Interviewer: Which surface of the target does this nanobody cover?

Designer: A largely helical face of the bacterial transcriptional regulator WhiB, where aromatic side chains lie alongside charged ones. Every structure and binding outcome here is a computational prediction, not an assay result.

Interviewer: The target sequence is: MDWRHQASCREEDPELFFPIGNTGPALLQIEEAKAVCRRCPVMEHCLQWALESGQNDGVWGGLSEDERRSLKRRAARNRSRSAA

The starting binder, numbered sequentially rather than by an antibody scheme, is: QVQLQESGGGLVQPGGSLRLSCSASGSISSINKMGWYRQALGKQRELVANIRSNGRTKYIDSVKGRFTISRDNAKNMVYLQMNSLKPEDTAVYFCNAEKTYGAFIFPEDNYWGQGTQVTVSS

The predicted pose of the binder on its target:
Amino acid sequence: MDWRHQASCREEDPELFFPIGNTGPALLQIEEAKAVCRRCPVMEHCLQWALESGQNDGVWGGLSEDERRSLKRRAARNRSRSAA
Amino acid sequence: QVQLQESGGGLVQPGGSLRLSCSASGSISSINKMGWYRQALGKQRELVANIRSNGRTKYIDSVKGRFTISRDNAKNMVYLQMNSLKPEDTAVYFCNAEKTYGAFIFPEDNYWGQGTQVTVSS
């Protein structure tokens, strides 16, 4: 089954999830997008999909692009330590 | 059902400029992101720049400050202004359009032009 049919973001303006800039309005937009994700029944699946598919921009699965970038950096460091 | 037509490629000296154009036609109503990828000989296709319908842009680090992507939504055109060209920019440049799942944010299909050659050599 295509989990995207269940996503709460389908009812929103798609551009809500792709704020421009890093000013106060963009930060408020990020929190608004996260609130949509927090009520989404497929939030965790969406986050995992975004990480695996390389969605580097926008709010996905309740996390901002900066938060997902931080997750990827931590995972890369852990792999380097395990390989050493 | 999306047709993309590139133009503007060619041979140019280092330090020169080119402007690539891409027109989109067909079933374009759910295309929210358009952009340019390039593929150099022996390399994988890589993103160069993209632009969303709201004007949000993204560039790879190696082209920041030299390349500018722009979009004319009324004409369904996307442009790549390439300044201060370097030999490492030599590649086939492909226009890309990302179609979403209905009106959702999720990408579903990608459409590609046939590519236009950009060659930077003295």

Binder R52, in CDR2, forms a salt bridge with target E15 and rests on F18. Binder Y101, in CDR3, touches target R4 and hydrogen-bonds to H5. What does R52M/Y101M do to affinity?

Designer: It is predicted to reduce it, and no reliable pose emerges. Methionine can replace neither polar interaction, though either mutation could be responsible.

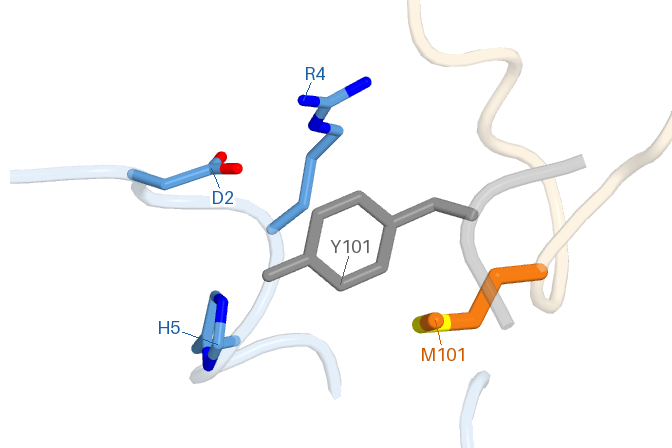
Y101M laid onto the earlier pose near target D2, R4 and H5, with the old side chain gray, the new orange and target residues blue. The close-ups each come from a single predicted structure, whose polar contacts are dashed; the text follows the consensus of the predictions, so the two can differ.

Interviewer: Binder N54 hydrogen-bonds to target E15 and the F18 backbone. Binder P107 touches target W49, and its backbone bonds to R4. Does N54P/P107I bind better or worse than the incumbent, our best design so far?

Designer: Worse; predicted binding drops, and the placement is uncertain. Proline lacks asparagine's hydrogen-bond donors, and both mutations may reshape their loops.

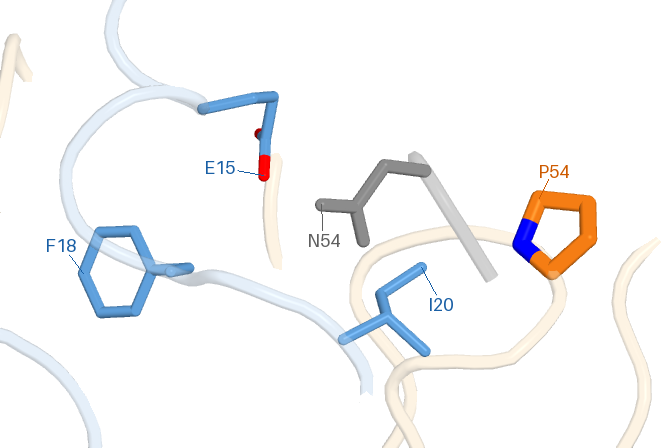
N54P laid onto the earlier pose beside target E15, F18 and I20.

Interviewer: Binder I105 lies against target C9, P14, F17, F18 and W60, while binder R52 pairs with target E15. Is the design improved by R52H/I105V?

Designer: It appears not; modelled binding worsens, without a dependable pose. Histidine probably cannot keep the salt bridge, and valine fills less space.

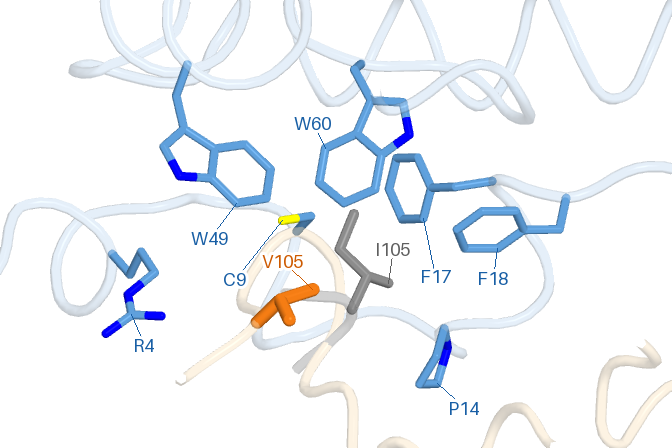
I105V laid onto the earlier pose near target P14, F17, F18 and W60.

Interviewer: Binder R56 forms salt bridges with target D57 and E65, bonds to the P19 backbone and touches F18 and I20. Is the R56Y mutant better, worse or the same?

Designer: Worse, by prediction, with no clear docking position. Tyrosine could still offer packing, so the lost positive charge likely matters.

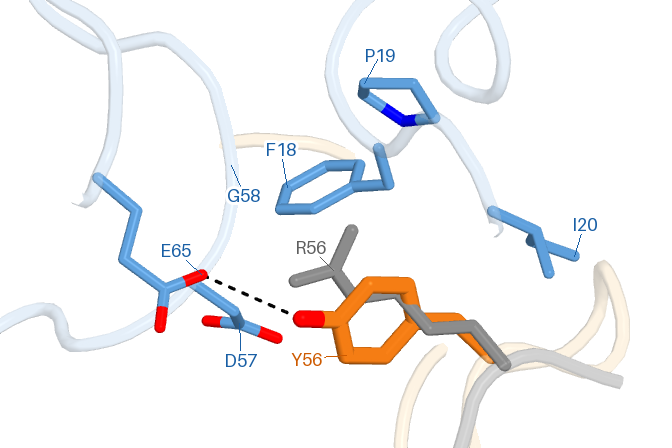
R56Y beside target F18, I20, D57 and E65.

Interviewer: Binder Y101 sits against target R4 and H5, and binder A103 only grazes target P14. Does Y101R/A103V improve or worsen binding?

Designer: It improves predicted binding and becomes the incumbent. The pose shifts: V103 packs against target F17, F18 and W60, and R101 against target R10, despite their like charges. Binder N32 gains target P14, and binder F104 trades target R10 for W3 and A7. Binder S53 and I105 lose target E15 and C9, respectively. Valine plausibly anchors the new arrangement on the aromatic patch, but the credit belongs to the pair.

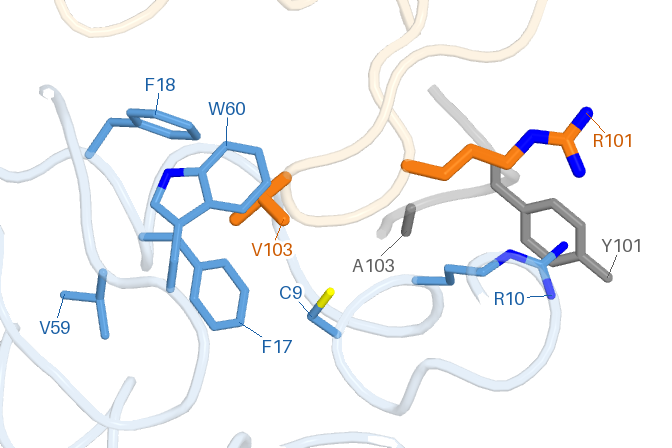
Y101R/A103V near target R10, F17, F18 and W60, with the old binder laid onto the new pose.

Interviewer: With V103 on that patch, binder F104 now occupies a pocket of target W3, R4, A7, C9, W49 and W60, where binder F106 sits in the starting design. What does V103S/F104P do to affinity?

Designer: It sharply reduces computed affinity, leaving no trustworthy pose. Losing a hydrophobic side chain and its neighboring ring probably strips out the interface's core.

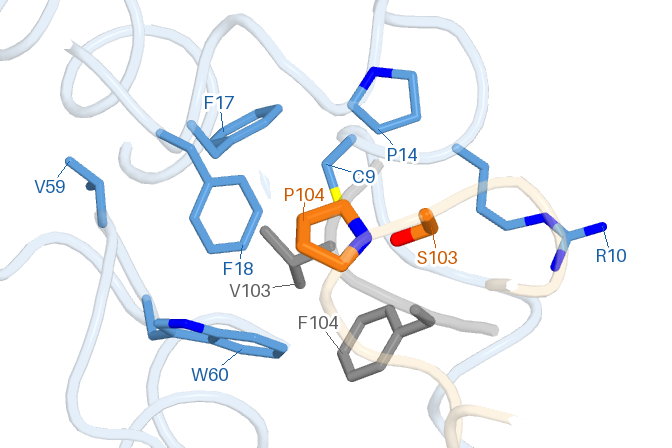
V103S/F104P near target C9, F17, F18 and W60.

Interviewer: Binder R52 and K58 form salt bridges with target E15 and D57, respectively. If I order R52D/K58T, should I expect better or worse binding?

Designer: Far worse, in the prediction, and the pose is unresolved. Aspartate likely repels target E15, while threonine offers D57 no countercharge.

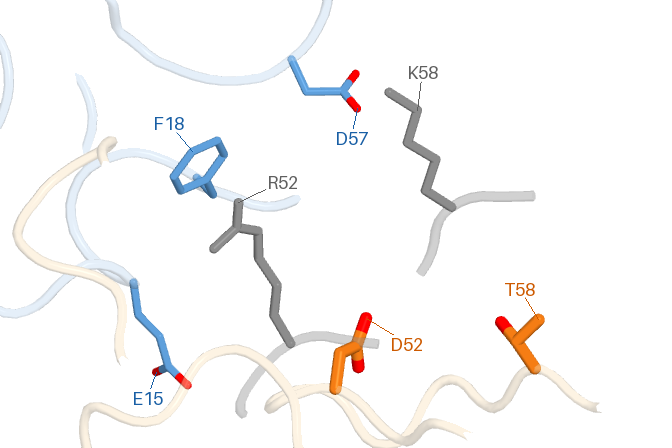
R52D/K58T beside target E15, F18 and D57.

Interviewer: Since the shift, binder I105 has no consistent contact with the target. Is the binder improved by I105T?

Designer: It appears so, by a large predicted margin, and this mutant becomes the incumbent. T105 makes no lasting contact either, so the contacts don't explain the gain.

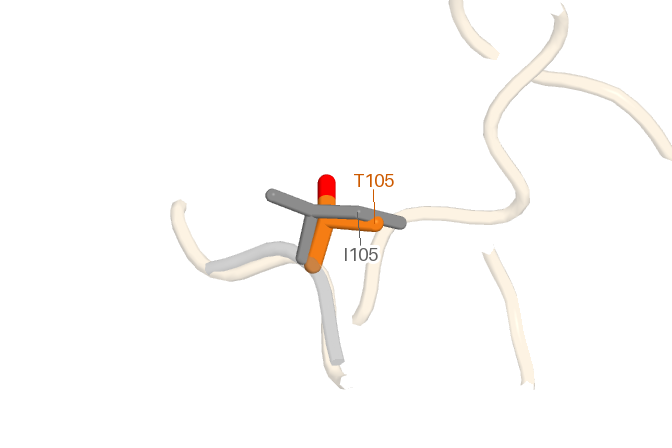
I105T, with no target residue close enough to be drawn.

Interviewer: Binder F104 still fills the pocket lined by target W3, W49 and W60. Is F104Y better, worse or the same?

Designer: About the same in modelled binding, so phenylalanine stays. Tyrosine keeps most contacts, gaining target C46 and losing W49. The pocket seems to tolerate the hydroxyl without rewarding it.

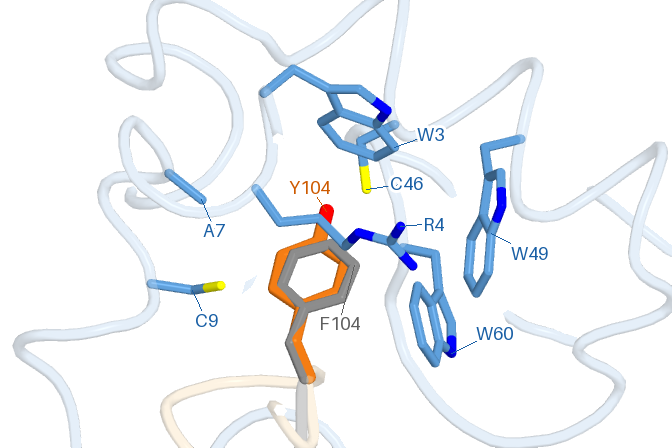
F104Y among target W3, C46, W49 and W60.

Interviewer: Binder I28, in CDR1, has no regular target contact, and binder T100 just brushes target P14. Does I28T/T100D improve or worsen binding?

Designer: It improves computed binding, and both mutations carry forward. T28 remains off the interface. D100 packs against target P14, although near the like-charged E15, and binder N32 gains a hydrogen bond to that glutamate. These gains may outweigh the repulsion, but neither mutation is isolated.

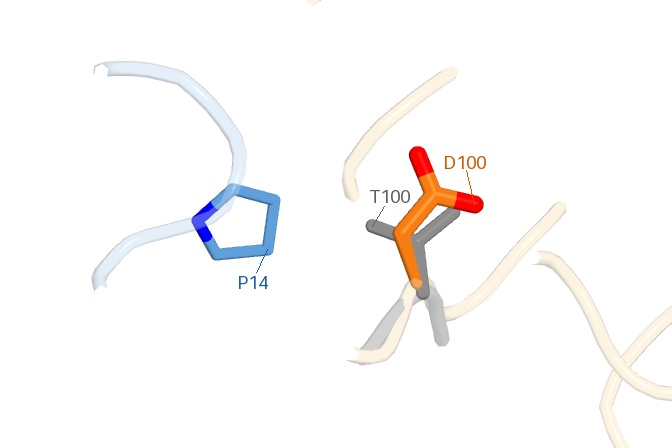
T100D beside target P14.

Interviewer: Binder R101 leans on target R10, and binder F106 now lies on target R4 and H5. What does R101S/F106M do to affinity?

Designer: It greatly reduces predicted affinity. S101 hydrogen-bonds to target R10, but M106 keeps only target R4, and binder N32 loses its bond to target E15. Relieving the charge clash apparently cannot compensate for those losses.

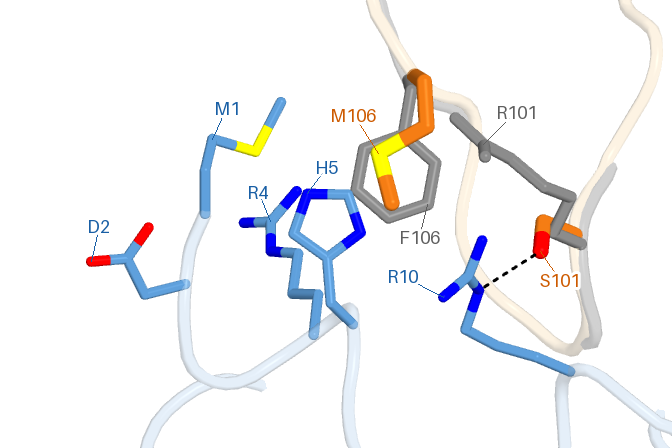
R101S/F106M near target R4, H5 and R10.

Interviewer: Back to binder F104, which touches target A7 and C9 as well as the pocket's tryptophans. Does F104W bind better or worse than the incumbent?

Designer: Worse; expected binding drops. W104 retains target W3, R4, W49 and W60 but loses A7 and C9. Its larger ring system probably seats less well than phenylalanine or tyrosine.

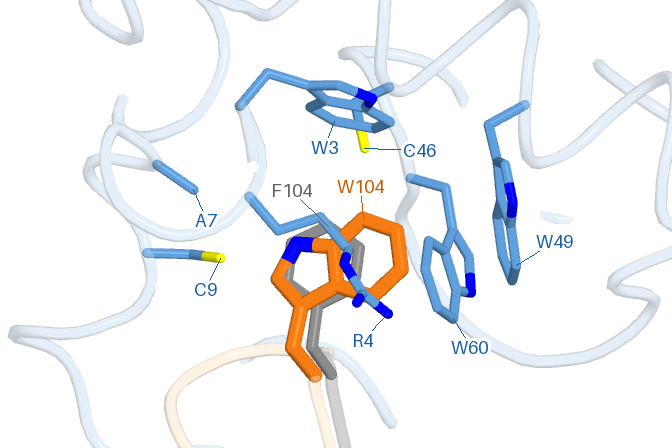
F104W among target W3, A7, C9, W49 and W60.

Interviewer: Binder N32 touches target P14 and hydrogen-bonds to E15, which also pairs with binder R52. Is the design improved by N32F/R52W?

Designer: It appears not; predicted binding worsens greatly, with no convincing pose. The bulky rings may crowd target E15 while depriving it of polar partners.

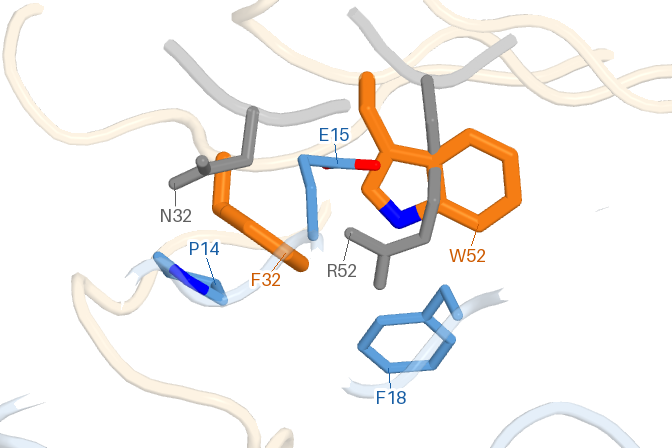
N32F/R52W near target P14, E15 and F18.

Interviewer: Binder N54 bonds to the target's F18 backbone and touches I20, while binder R56 bridges target D57 and E65. Is N54R/R56E better, worse or the same?

Designer: Much worse, as modelled, and the binder cannot be placed reliably. Glutamate would face the target's acids, and an arginine at 54 seemingly cannot stand in for the one at 56.

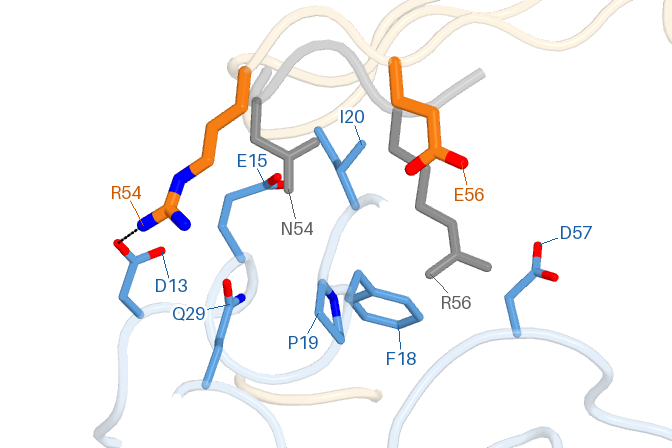
N54R/R56E near target E15, F18, I20 and D57.

Interviewer: Binder R52 both packs and pairs with target E15, and binder V103 covers target F17, F18 and W60. Does R52K/V103A improve or worsen binding?

Designer: It worsens predicted binding considerably, and the pose is in doubt. Lysine keeps the charge but lacks arginine's flat, hydrogen-bonding head, and alanine covers less of the patch. Either could explain the loss.

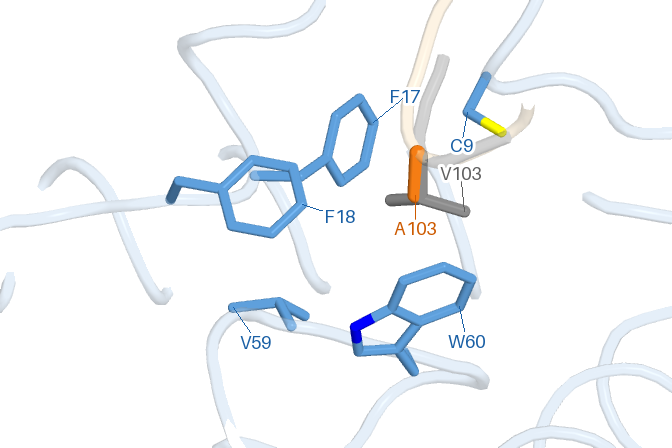
V103A beside target F17, F18 and W60.

Interviewer: Binder G55, in CDR2, only skims target I20. What does G55P do to affinity?

Designer: It reduces computed affinity. Proline's contact with target I20 is just as faint, so contacts offer no explanation. The loop may need glycine's backbone freedom.

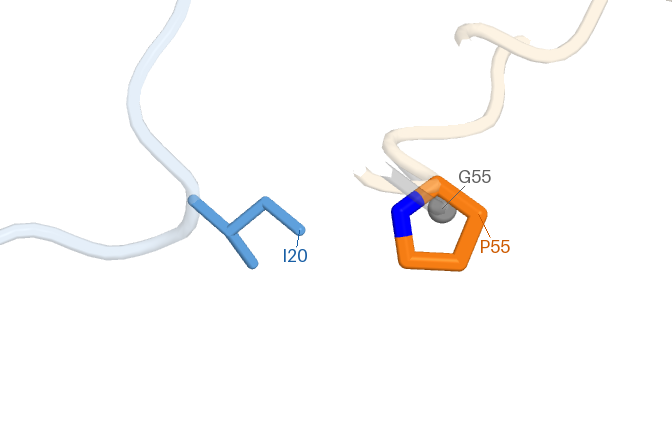
G55P beside target I20.

Interviewer: Binder N32 meets target P14 and E15, and binder V103 the aromatic patch. Would N32K/V103S bind better or worse than the incumbent?

Designer: Far worse; modelled binding drops, and no credible pose remains. Serine is probably too small and polar for the patch, though lysine may also fit poorly at 32.

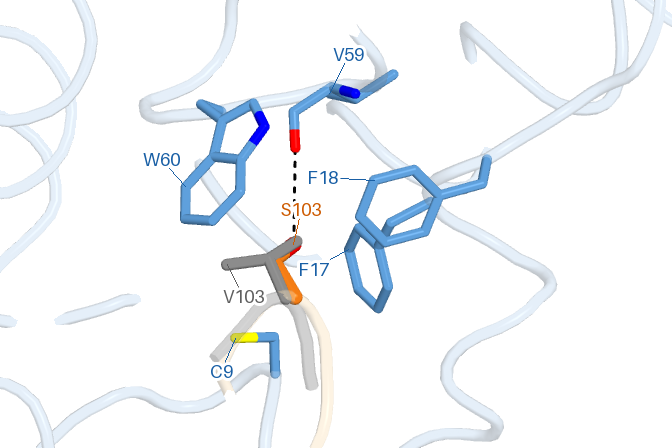
V103S beside target F17, F18 and W60.

Interviewer: Binder D100 rests on target P14, and binder G102 lightly touches target C9, R10, E12 and P14. Is the binder improved by D100V/G102Y?

Designer: It appears not; predicted binding falls steeply, without a well-defined pose. Tyrosine may lack room where glycine passes close to the target, and valine could contribute too.

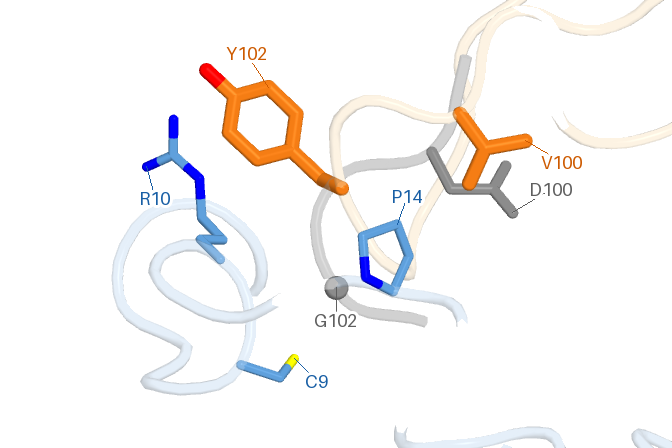
D100V/G102Y near target C9, R10 and P14.

Interviewer: Which design comes out best overall?

Designer: The one carrying I28T/T100D/Y101R/A103V/I105T. It is predicted to bind far better than the start, with a confidently modelled interface.

Its sequence is: QVQLQESGGGLVQPGGSLRLSCSASGSTSSINKMGWYRQALGKQRELVANIRSNGRTKYIDSVKGRFTISRDNAKNMVYLQMNSLKPEDTAVYFCNAEKDRGVFTFPEDNYWGQGTQVTVSS

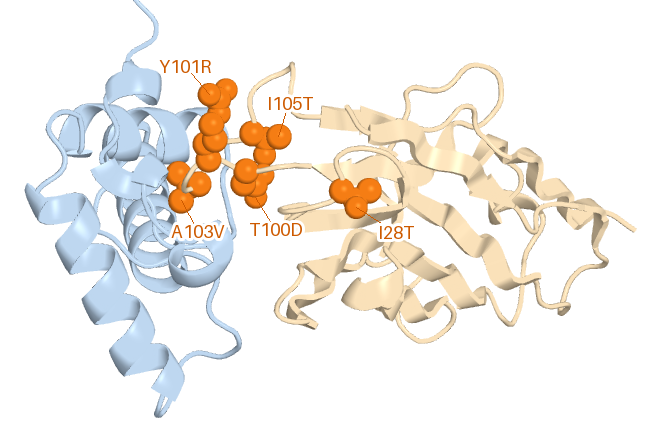
The whole final complex, with the target pale blue, the binder pale orange and side chains that differ from the start as orange spheres.

Interviewer: So what does this target want from a binder?

Designer: The predictions favor a hydrophobic CDR3 core: valine at 103 against target F17, F18 and W60, phenylalanine or tyrosine at 104 in the pocket around target W3 and W60, and phenylalanine at 106 over target R4 and H5. Between them, position 105 does much better as threonine than isoleucine, for reasons the contacts leave open.

Beside that core, they favor positive charge in CDR2, with binder R52 facing target E15, R56 facing target D57 and E65, and K58 facing target D57. Binder N32 and N54 add hydrogen bonds. Binder D100 and R101 suggest that a nearby like charge is tolerable when the side chain also packs.

They disfavor tryptophan at 104, proline at 55 and tyrosine at 56. Paired mutations also argue, less specifically, against replacing R52, putting acids at 52 or 56, shrinking V103 or adding bulk at 102.